# Side-chain swaps in a minibinder against a Microbacterium DNA alkylation repair protein

The target is a DNA alkylation repair protein from Microbacterium, or possibly one domain of it.

Target sequence: MNVVHPSSEESILSQLATLGYASSSLADLRRSGIRYVSAIPVLVDALERETDDREAEEIVRALSVPWAKPVAIPALIRFFRRASDPTNLGARWATGSALEIIWDDAYFDELVDLATDVRYRRGREMVVLGFAKSKHPEANQVLLGLLADRDVNGHAVSALRKRKVRLPASVLGGLLRDDRTWVRKEAQKVLE

Starting binder: SEIDEIEDIFEDVIEELIEKGDKKKLKKLYKAYKAFVKENKLDKSDSAFRDMIYRFEIFGLDED

Predicted starting complex, target first:
């Protein structure tokens, strides 16, 4: 006996249709070029209730747009923390990417908490990169502390490069000799 | 290097076009980026490449 459950996406799309958005999928919505501002609260509410990481990731992708700022940020932070994502490179990583896109220093302390929580491993990569966009006076200090964190130090040095920071070789340390070619190149651009 | 500078330009331009919502120019930029990667034999396993491809994917310009 087959059990049919409407997907979270089908429920979301039904709600969006009442707002005038006639998309057959969340992917089609984000590909449409429409600035779906009025859909953002519906997507945020849906993300808060979503328990399936694959369904949640589609919502996160739809929220990875400039017009989701800042409304989506609290829900994205909460989902980043609660995602199951055993590799940290699925839904959690995608959520960090959304936070980087819609970065807002109003949430600086919470974003630091995400970036410095080593439990999330590489899932933090794009949150770390997001500090490149920060105007907060502590942003450079946060990034400097992350140079020691092998899971995210490539993104930390890249963020420092984008901020035009220059550092002595003693601070960059092993990043100048990192096994990853792109990390060595980024470290060289930051070298005094 | 010259390649690194061009990658930085791609990153800046894609961010600008995303902010504007300019789907037509984003399609052109994606094609140019793929040609650039192929022409210069850049390492597709690199996190920088992965990050850029994901940005195109969320705006519907992805390739499988």
């Amino acid at each position: 006996m087959n059990v049919v459950h409407p997907s979270s996406e089908e429920s979301i799309l039904s709600q969006l249709a009442t707002l005038g958005y006639a998309s057959s999928s969340l992917a089609d919505l984000r590909r449409s070029g429409i600035r779906y501002v009025s859909a953002i609260p519906v997507l945020v509410d849906a993300l808060e209730r979503e328990t399936d990481d694959r369904e949640a990731e589609e919502i996160v992708r739809a929220l990875s747009v400039p017009w989701a700022k800042p409304v989506a940020i609290p829900a994205l932070i909460r989902f980043f923390r609660r995602a199951s994502d055993p590799t940290n490179l699925g839904a959690r990583w995608a959520t960090g990417s959304a936070l980087e896109i819609i970065w807002d220093d109003a949430y600086f302390d919470e974003l630091v908490d995400l970036a410095t929580d080593v439990r999330y491993r590489r899932g933090r990569e794009m949150v770390v990169l997001g500090f490149a966009k920060s105007k907060h006076p502590e942003a450079n200090q946060v990034l400097l502390g992350l140079l020691a964190d092998r899971d995210v130090n490539g993104h930390a040095v890249s963020a420092l490069r984008k901020r035009k920071v220059r550092l002595p070789a003693s601070v960059l340390g092993g990043l100048l000799r990192d096994d990853r070619t792109w990390v060595r190149k980024e470290a060289q651009k930051v070298l005094e | 290097s010259e390649i690194d500078e061009i990658e930085d330009i791609f990153e800046d331009v894609i961010e600008e076009l995303i902010e504007k919502g300019d789907k037509k120019k984003l399609k052109k930029l994606y094609k140019a980026y793929k040609a650039f990667v192929k022409e210069n034999k850049l390492d597709k396993s690199d996190s920088a490449f992965r990050d850029m491809i994901y940005r195109f994917e969320i705006f519907g310009l992805d390739e499988d």

Every structure and every change in binding described here is a computed prediction, with no measurement behind it.

## 1. R50N and I58F

Both swaps fall in the binder's third helix. R50 hydrogen-bonds to the backbone of target L89 and lies near the like-charged R122. I58 rests against target R61, with its backbone hydrogen-bonded to R30.

The pair is expected to reduce affinity, and the starting design remains the template. The candidate cannot be placed reliably on the target, so its contacts offer no explanation and neither swap can be singled out.

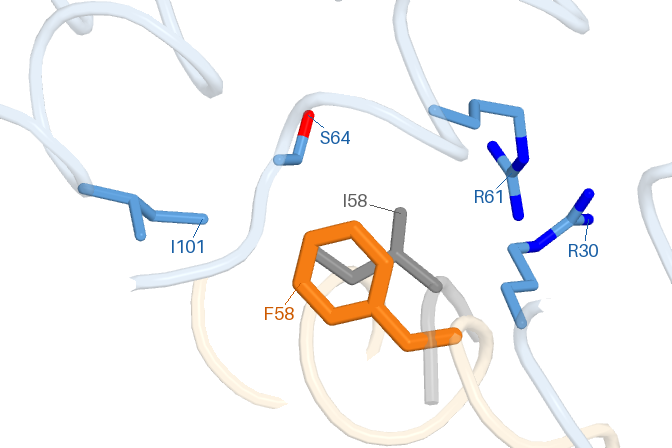
I58F beside target R30, R61, S64 and I101, with the old side chain gray, the new one orange and target residues blue. Here and below, any dashes link polar atoms that lie close in one sampled model; the text goes by what most predictions agree on, which may be fewer bonds.

## 2. F59H

F59, at the end of binder helix 3, lies against target V65.

The modelled interface improves greatly, and this candidate becomes the template. H59 only grazes target R30, R31, S64 and V65. Elsewhere, binder D8 and E19 gain salt bridges to target K162 and R35, while binder Y54 leaves R61 and D4 approaches the like-charged E186. A more polar ring may suit this partly polar patch, though such light contacts hardly explain so large a gain.

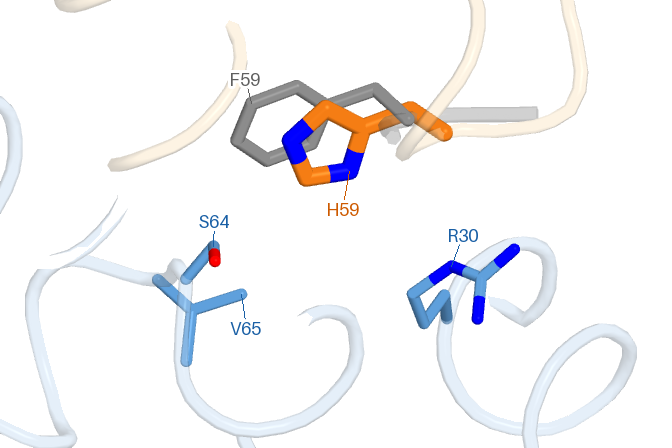
F59H with target R30, S64 and V65.

## 3. D46V and G60D

These binder loop positions flank helix 3. D46 sits against target W182, and G60 brushes target R31.

The candidate is far inferior by the score and is dropped. The binder docks differently: V46 now meets target R30, while D60 lies against T181 and W182 and hydrogen-bonds to their backbone. The two ends of the helix have roughly traded partners. Losing the aspartate or the flexible glycine could each have upset the original arrangement.

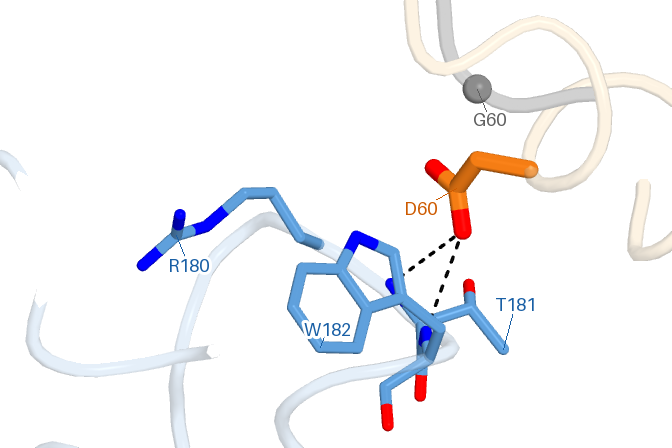
G60D with target R180, T181 and W182, the old binder overlaid on the new pose.

## 4. S47G and R55Q

In binder helix 3, S47 touches target W182 and R55 forms a salt bridge with target E100.

Together the swaps are predicted to impair binding severely, so the template stands. The pose changes, leaving G47 without a stable partner and Q55 hydrogen-bonded to the backbone of target L89. Glycine tends to loosen a helix, and glutamine has no charge to offer E100. Either could contribute.

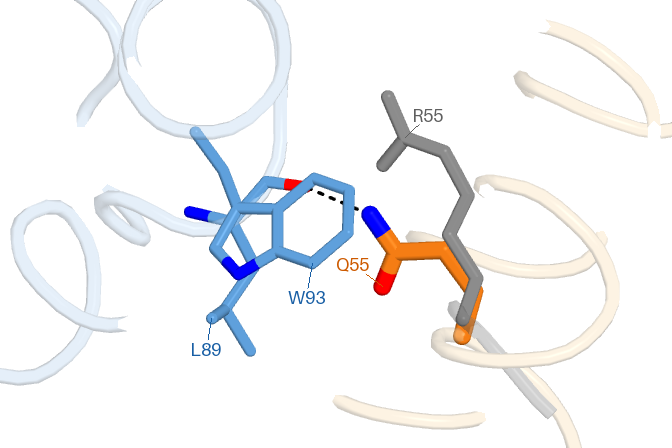
R55Q with target L89 and W93, the old binder overlaid on the new pose.

## 5. D4Q and E5S

Near the start of binder helix 1, D4 lies against target K189 and close to the like-charged E186. E5 has no lasting contact with the target.

The modelled interface deteriorates, and the swaps are discarded. Neither new residue engages the target, although binder D62 gains a salt bridge to target R31. Removing acids probably weakens the attraction between this helix and the lysines and arginines it faces.

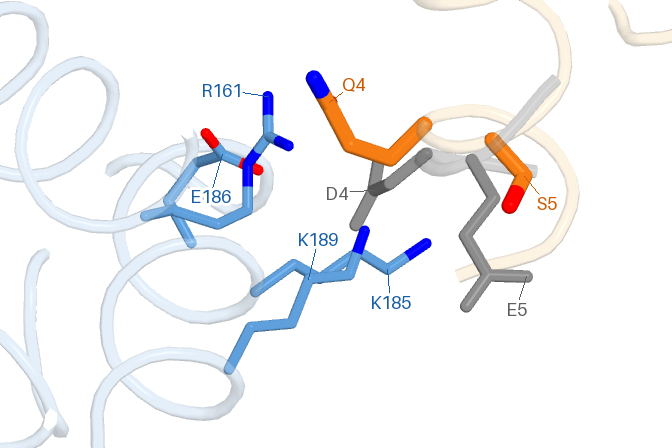
D4Q and E5S with target R161, K185, E186 and K189.

## 6. K23I and H59Y

K23, in binder helix 2, sits against target S32 and G33. H59 makes only glancing contact with target R30, R31, S64 and V65.

This candidate is expected to enhance affinity and takes over as the template. I23 settles against target R31 and G33. Y59 rests on V65 and hydrogen-bonds to the backbone of S64, plausibly combining phenylalanine's packing with a useful polar tip. Binder D4 and D8 also shift, forming salt bridges to target K185 and K189 as D8 releases K162. The credit cannot be divided between the swaps.

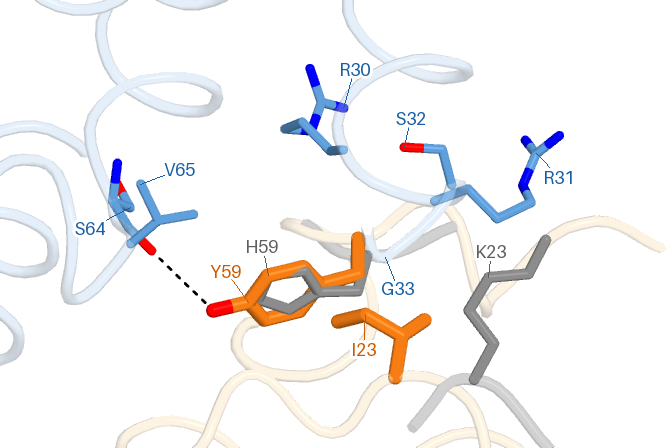
H59Y and K23I with target R30, R31, S32, G33, S64 and V65.

## 7. I18L

In the template, I18 of binder helix 1 is in nonpolar contact with target I101.

Predicted affinity falls sharply, and isoleucine stays. L18 merely skims target P66. Binder S47 also loses a hydrogen bond to target R122, and binder A48 and I58 come away from W182 and S64. Since leucine and isoleucine are isomers, shape is the likely issue: branching close to the backbone may help seat the binder's helices on the target.

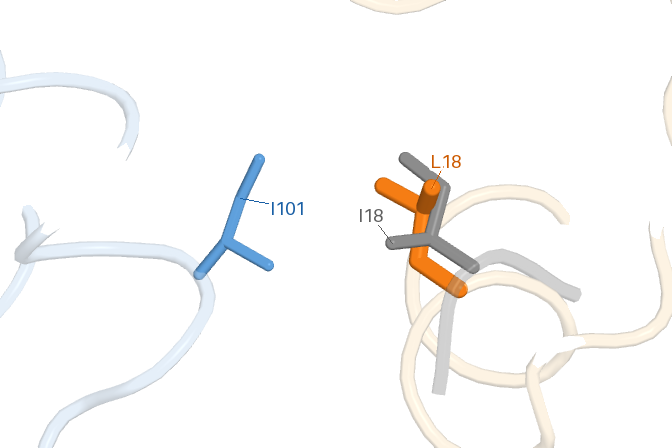
I18L with target I101.

## 8. E11W and I58D

E11, in binder helix 1, forms salt bridges with target R161 and K162. I58 touches target S64 and keeps its backbone hydrogen bond to R30.

By the score this candidate is much inferior, and it is set aside. W11 scarcely reaches target L129 and K162. D58 retains the R30 bond and pairs with R61. Binder R55 gains contacts with target S97 and I101, but binder I23, S47 and A48 lose some of theirs. The new ion pair apparently cannot make up for removing both a well-placed acid and a nonpolar side chain.

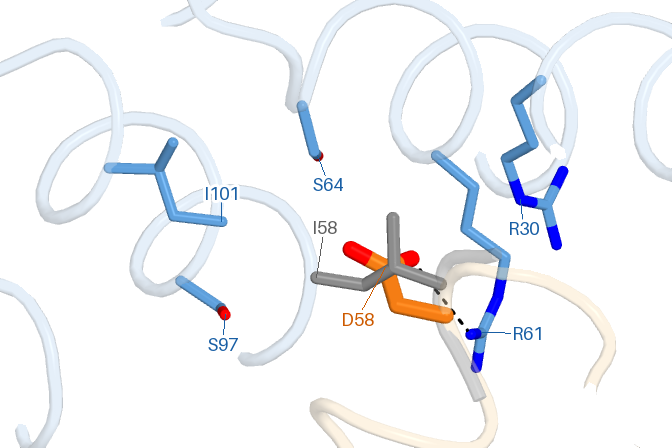
I58D with target R30, R61, S64, S97 and I101.

## 9. E11D

This swap shortens binder E11, the acid that spans target R161 and K162, by one carbon.

It is predicted to impair binding, so glutamate is retained. D11 reaches only K162, and across the interface binder Y59 loses its hold on target S64 and V65. With the charge unchanged, the result suggests that reach matters here too.

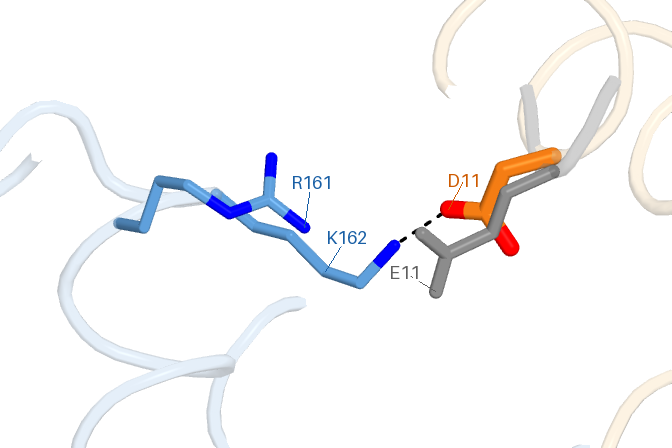
E11D with target R161 and K162.

## 10. D51G and R55S

D51, midway along binder helix 3, hydrogen-bonds to target H155 and lies against M126, near the like-charged E125. R55 pairs with target E100.

The modelled interface deteriorates badly, and the template is unchanged. G51 has only faint contact with target W93 and M126, and S55 finds no consistent partner. Binder I23, I58 and Y59 lose contacts as well. Trimming both side chains probably strips the helix of its central polar anchors, and glycine may also destabilize it.

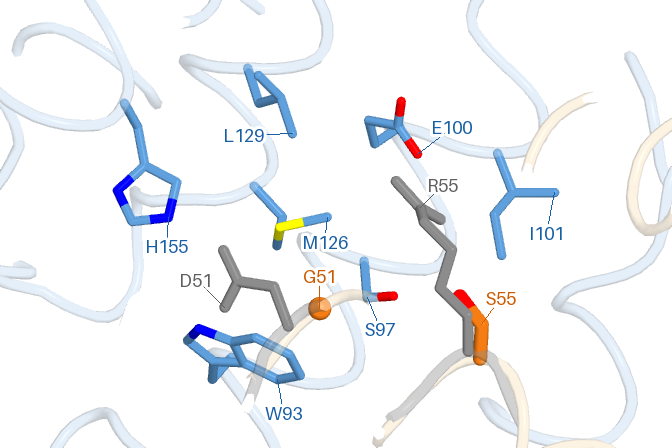
D51G and R55S with target W93, S97, E100, I101, M126, L129 and H155.

## 11. F49Y and R55K

In binder helix 3, F49 makes no persistent target contact, while R55 supplies the salt bridge to target E100.

The candidate is superior by the score and becomes the template. K55 preserves the bridge, Y49 stays off the target, and binder A48 loses contact with target W182. Lysine evidently can serve as the partner for E100, but the contacts do not reveal why the pair helps or which swap is responsible.

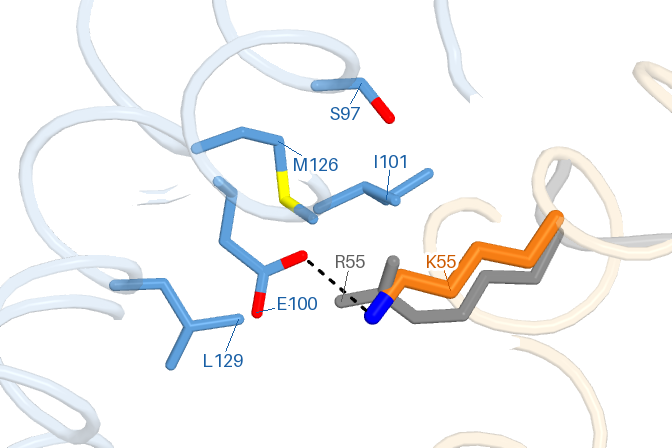
R55K with target S97, E100, I101, M126 and L129.

## 12. I58K

Binder I58 now rests on target R61, its backbone still bonded to R30.

Lysine here is expected to reduce affinity and is not adopted. The binder takes another pose, with K58 against target W182. A positive charge next to R30 and R61 is probably repelled, and the isoleucine's nonpolar contact is given up as well.

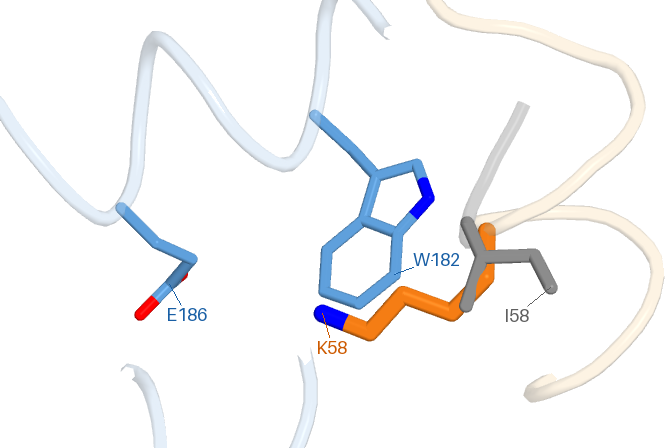
I58K with target W182 and E186, the old binder overlaid on the new pose.

## 13. K55Y and I58Q

These positions are a turn apart in binder helix 3. K55 pairs with target E100, and I58 contacts target R30 and R61.

The modelled interface deteriorates, leaving the template in place. Y55 hydrogen-bonds to E100 and lies against target I101 and M126. Q58 keeps the old contacts and adds a hydrogen bond to R61. However, binder Y59 loses target S64 and V65, and binder G60 loses its backbone bond to R31. The local gains seem to cost both a salt bridge and the fit at the helix's end.

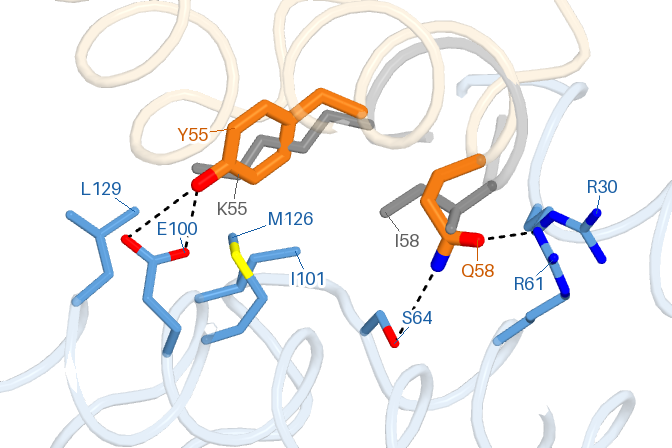
I58Q and K55Y with target R30, R61, S64, E100, I101, M126 and L129.

## 14. D51Q and Y54W

Binder D51 contacts target M126 and H155, close to E125. One turn along, binder Y54 nestles among target R61, W93, A94 and S97.

The pair is predicted to impair binding and is not carried forward. Q51 keeps M126 and H155 without the like-charge pairing with E125, and W54 keeps its neighbours while adding a hydrogen bond to S97. These contacts look favorable and do not explain the loss. Tryptophan may be too bulky, or aspartate the better partner for H155.

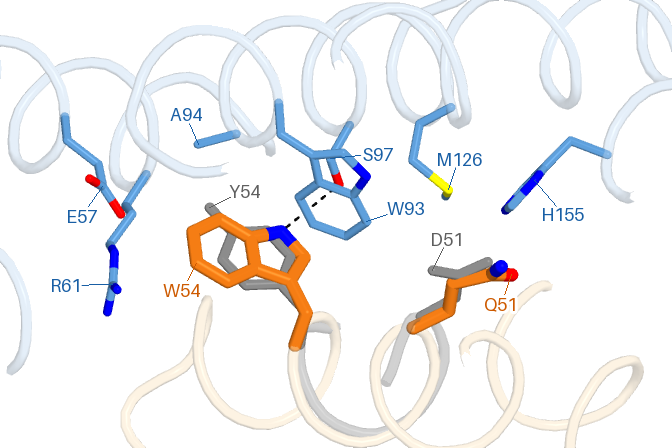
Y54W and D51Q with target E57, R61, W93, A94, S97, M126 and H155.

## 15. I3V

I3, at the start of binder helix 1, has no regular contact with the target.

Predicted affinity is essentially unchanged, and the template keeps isoleucine. V3 also stays clear of the target, which is presumably why the missing methyl group matters so little.

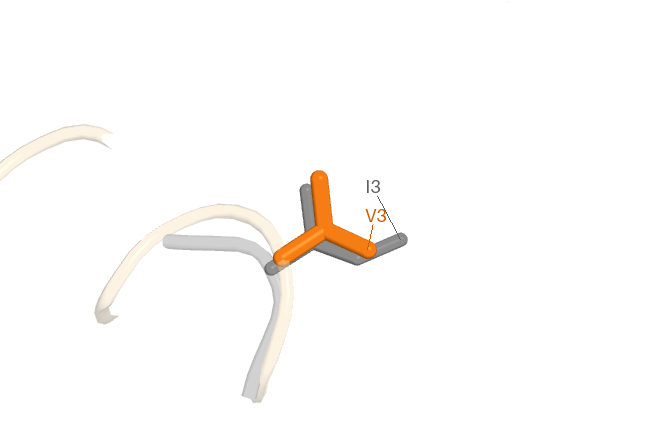
I3V, with no target residue close enough to draw.

## 16. D8R

D8, in binder helix 1, forms salt bridges with target R161 and K189, near the like-charged E186.

The charge reversal is inferior by the score and is discarded. In a different pose, R8 pairs with target E58 and lies against target R54. Repulsion from R161 and K189 likely pushes the helix off its original site.

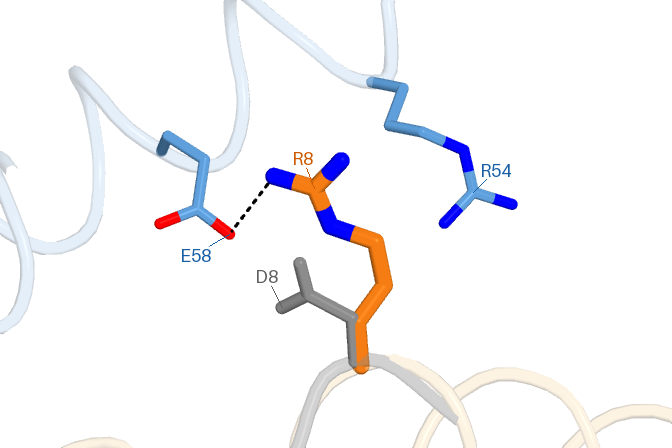
D8R with target R54 and E58, the old binder overlaid on the new pose.

## 17. E19W and G60E

E19, in binder helix 1, lightly touches target P66. The backbone of G60, in the binder loop after helix 3, hydrogen-bonds to target R31.

A large drop in affinity is expected, and the template is kept. The binder reorients, with W19 against target T87 and E60 lacking a steady partner. As with G60D, replacing this glycine accompanies a changed pose, hinting that the turn needs its flexibility. Neither replacement was made alone, however.

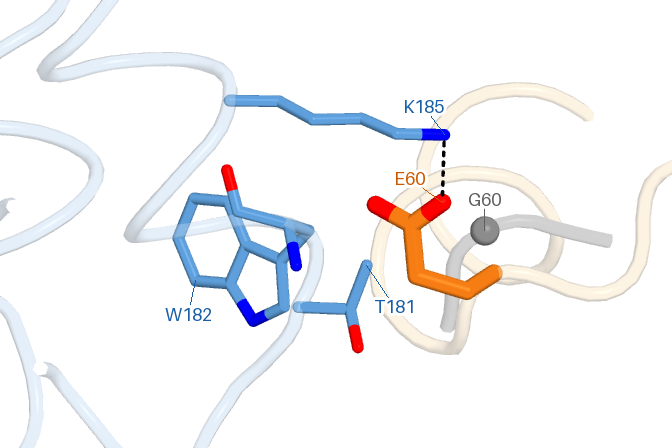
G60E with target T181, W182 and K185, the old binder overlaid on the new pose.

## The best design

Candidate 11 is the best overall. It carries K23I, F49Y, R55K and F59Y, the last reached by way of histidine. Its interface is modelled with confidence, and it is far superior to the starting design by the score.

Final binder: SEIDEIEDIFEDVIEELIEKGDIKKLKKLYKAYKAFVKENKLDKSDSAYRDMIYKFEIYGLDED

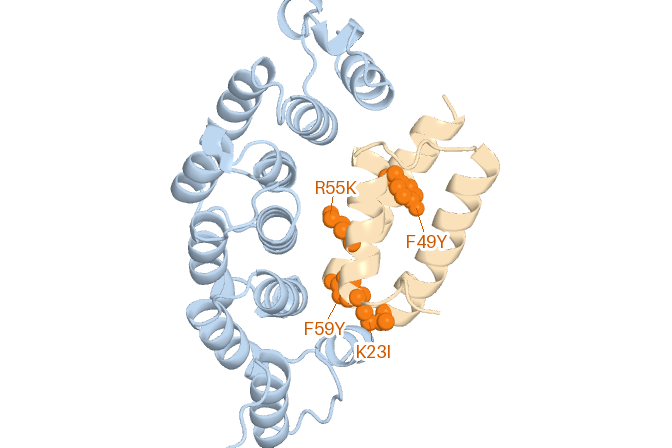
The final complex, with the target pale blue, the binder pale orange and side chains that differ from the start as orange spheres.

## What the target wants from a binder

Along binder helix 1, the predictions favor acids at 4, 8 and 11, facing target R161, K162, K185 and K189. Position 11 does better with glutamate's reach than with aspartate, and position 18 strongly prefers isoleucine to leucine.

Helix 3 carries the centre of the modelled interface. The favored set has D46 and S47 on target W182, R50 by W93 and E125, D51 on M126 and H155, Y54 among R61, W93, A94 and S97, and a positive side chain at 55 for E100. Most of this evidence comes from paired swaps, so individual requirements are less certain.

Around target R30, R31 and R61 to V65, the predictions favor isoleucine at binder 58, a ring with a polar group at 59 and glycine at 60. The best combination has tyrosine at 59 and isoleucine at 23.

They disfavor positive charges at 8 or 58, beside the target's arginines, and swaps that put glycine into helix 3 or remove the charge at 55. Extra local contacts are no guarantee of better predicted binding, especially when contacts elsewhere are lost.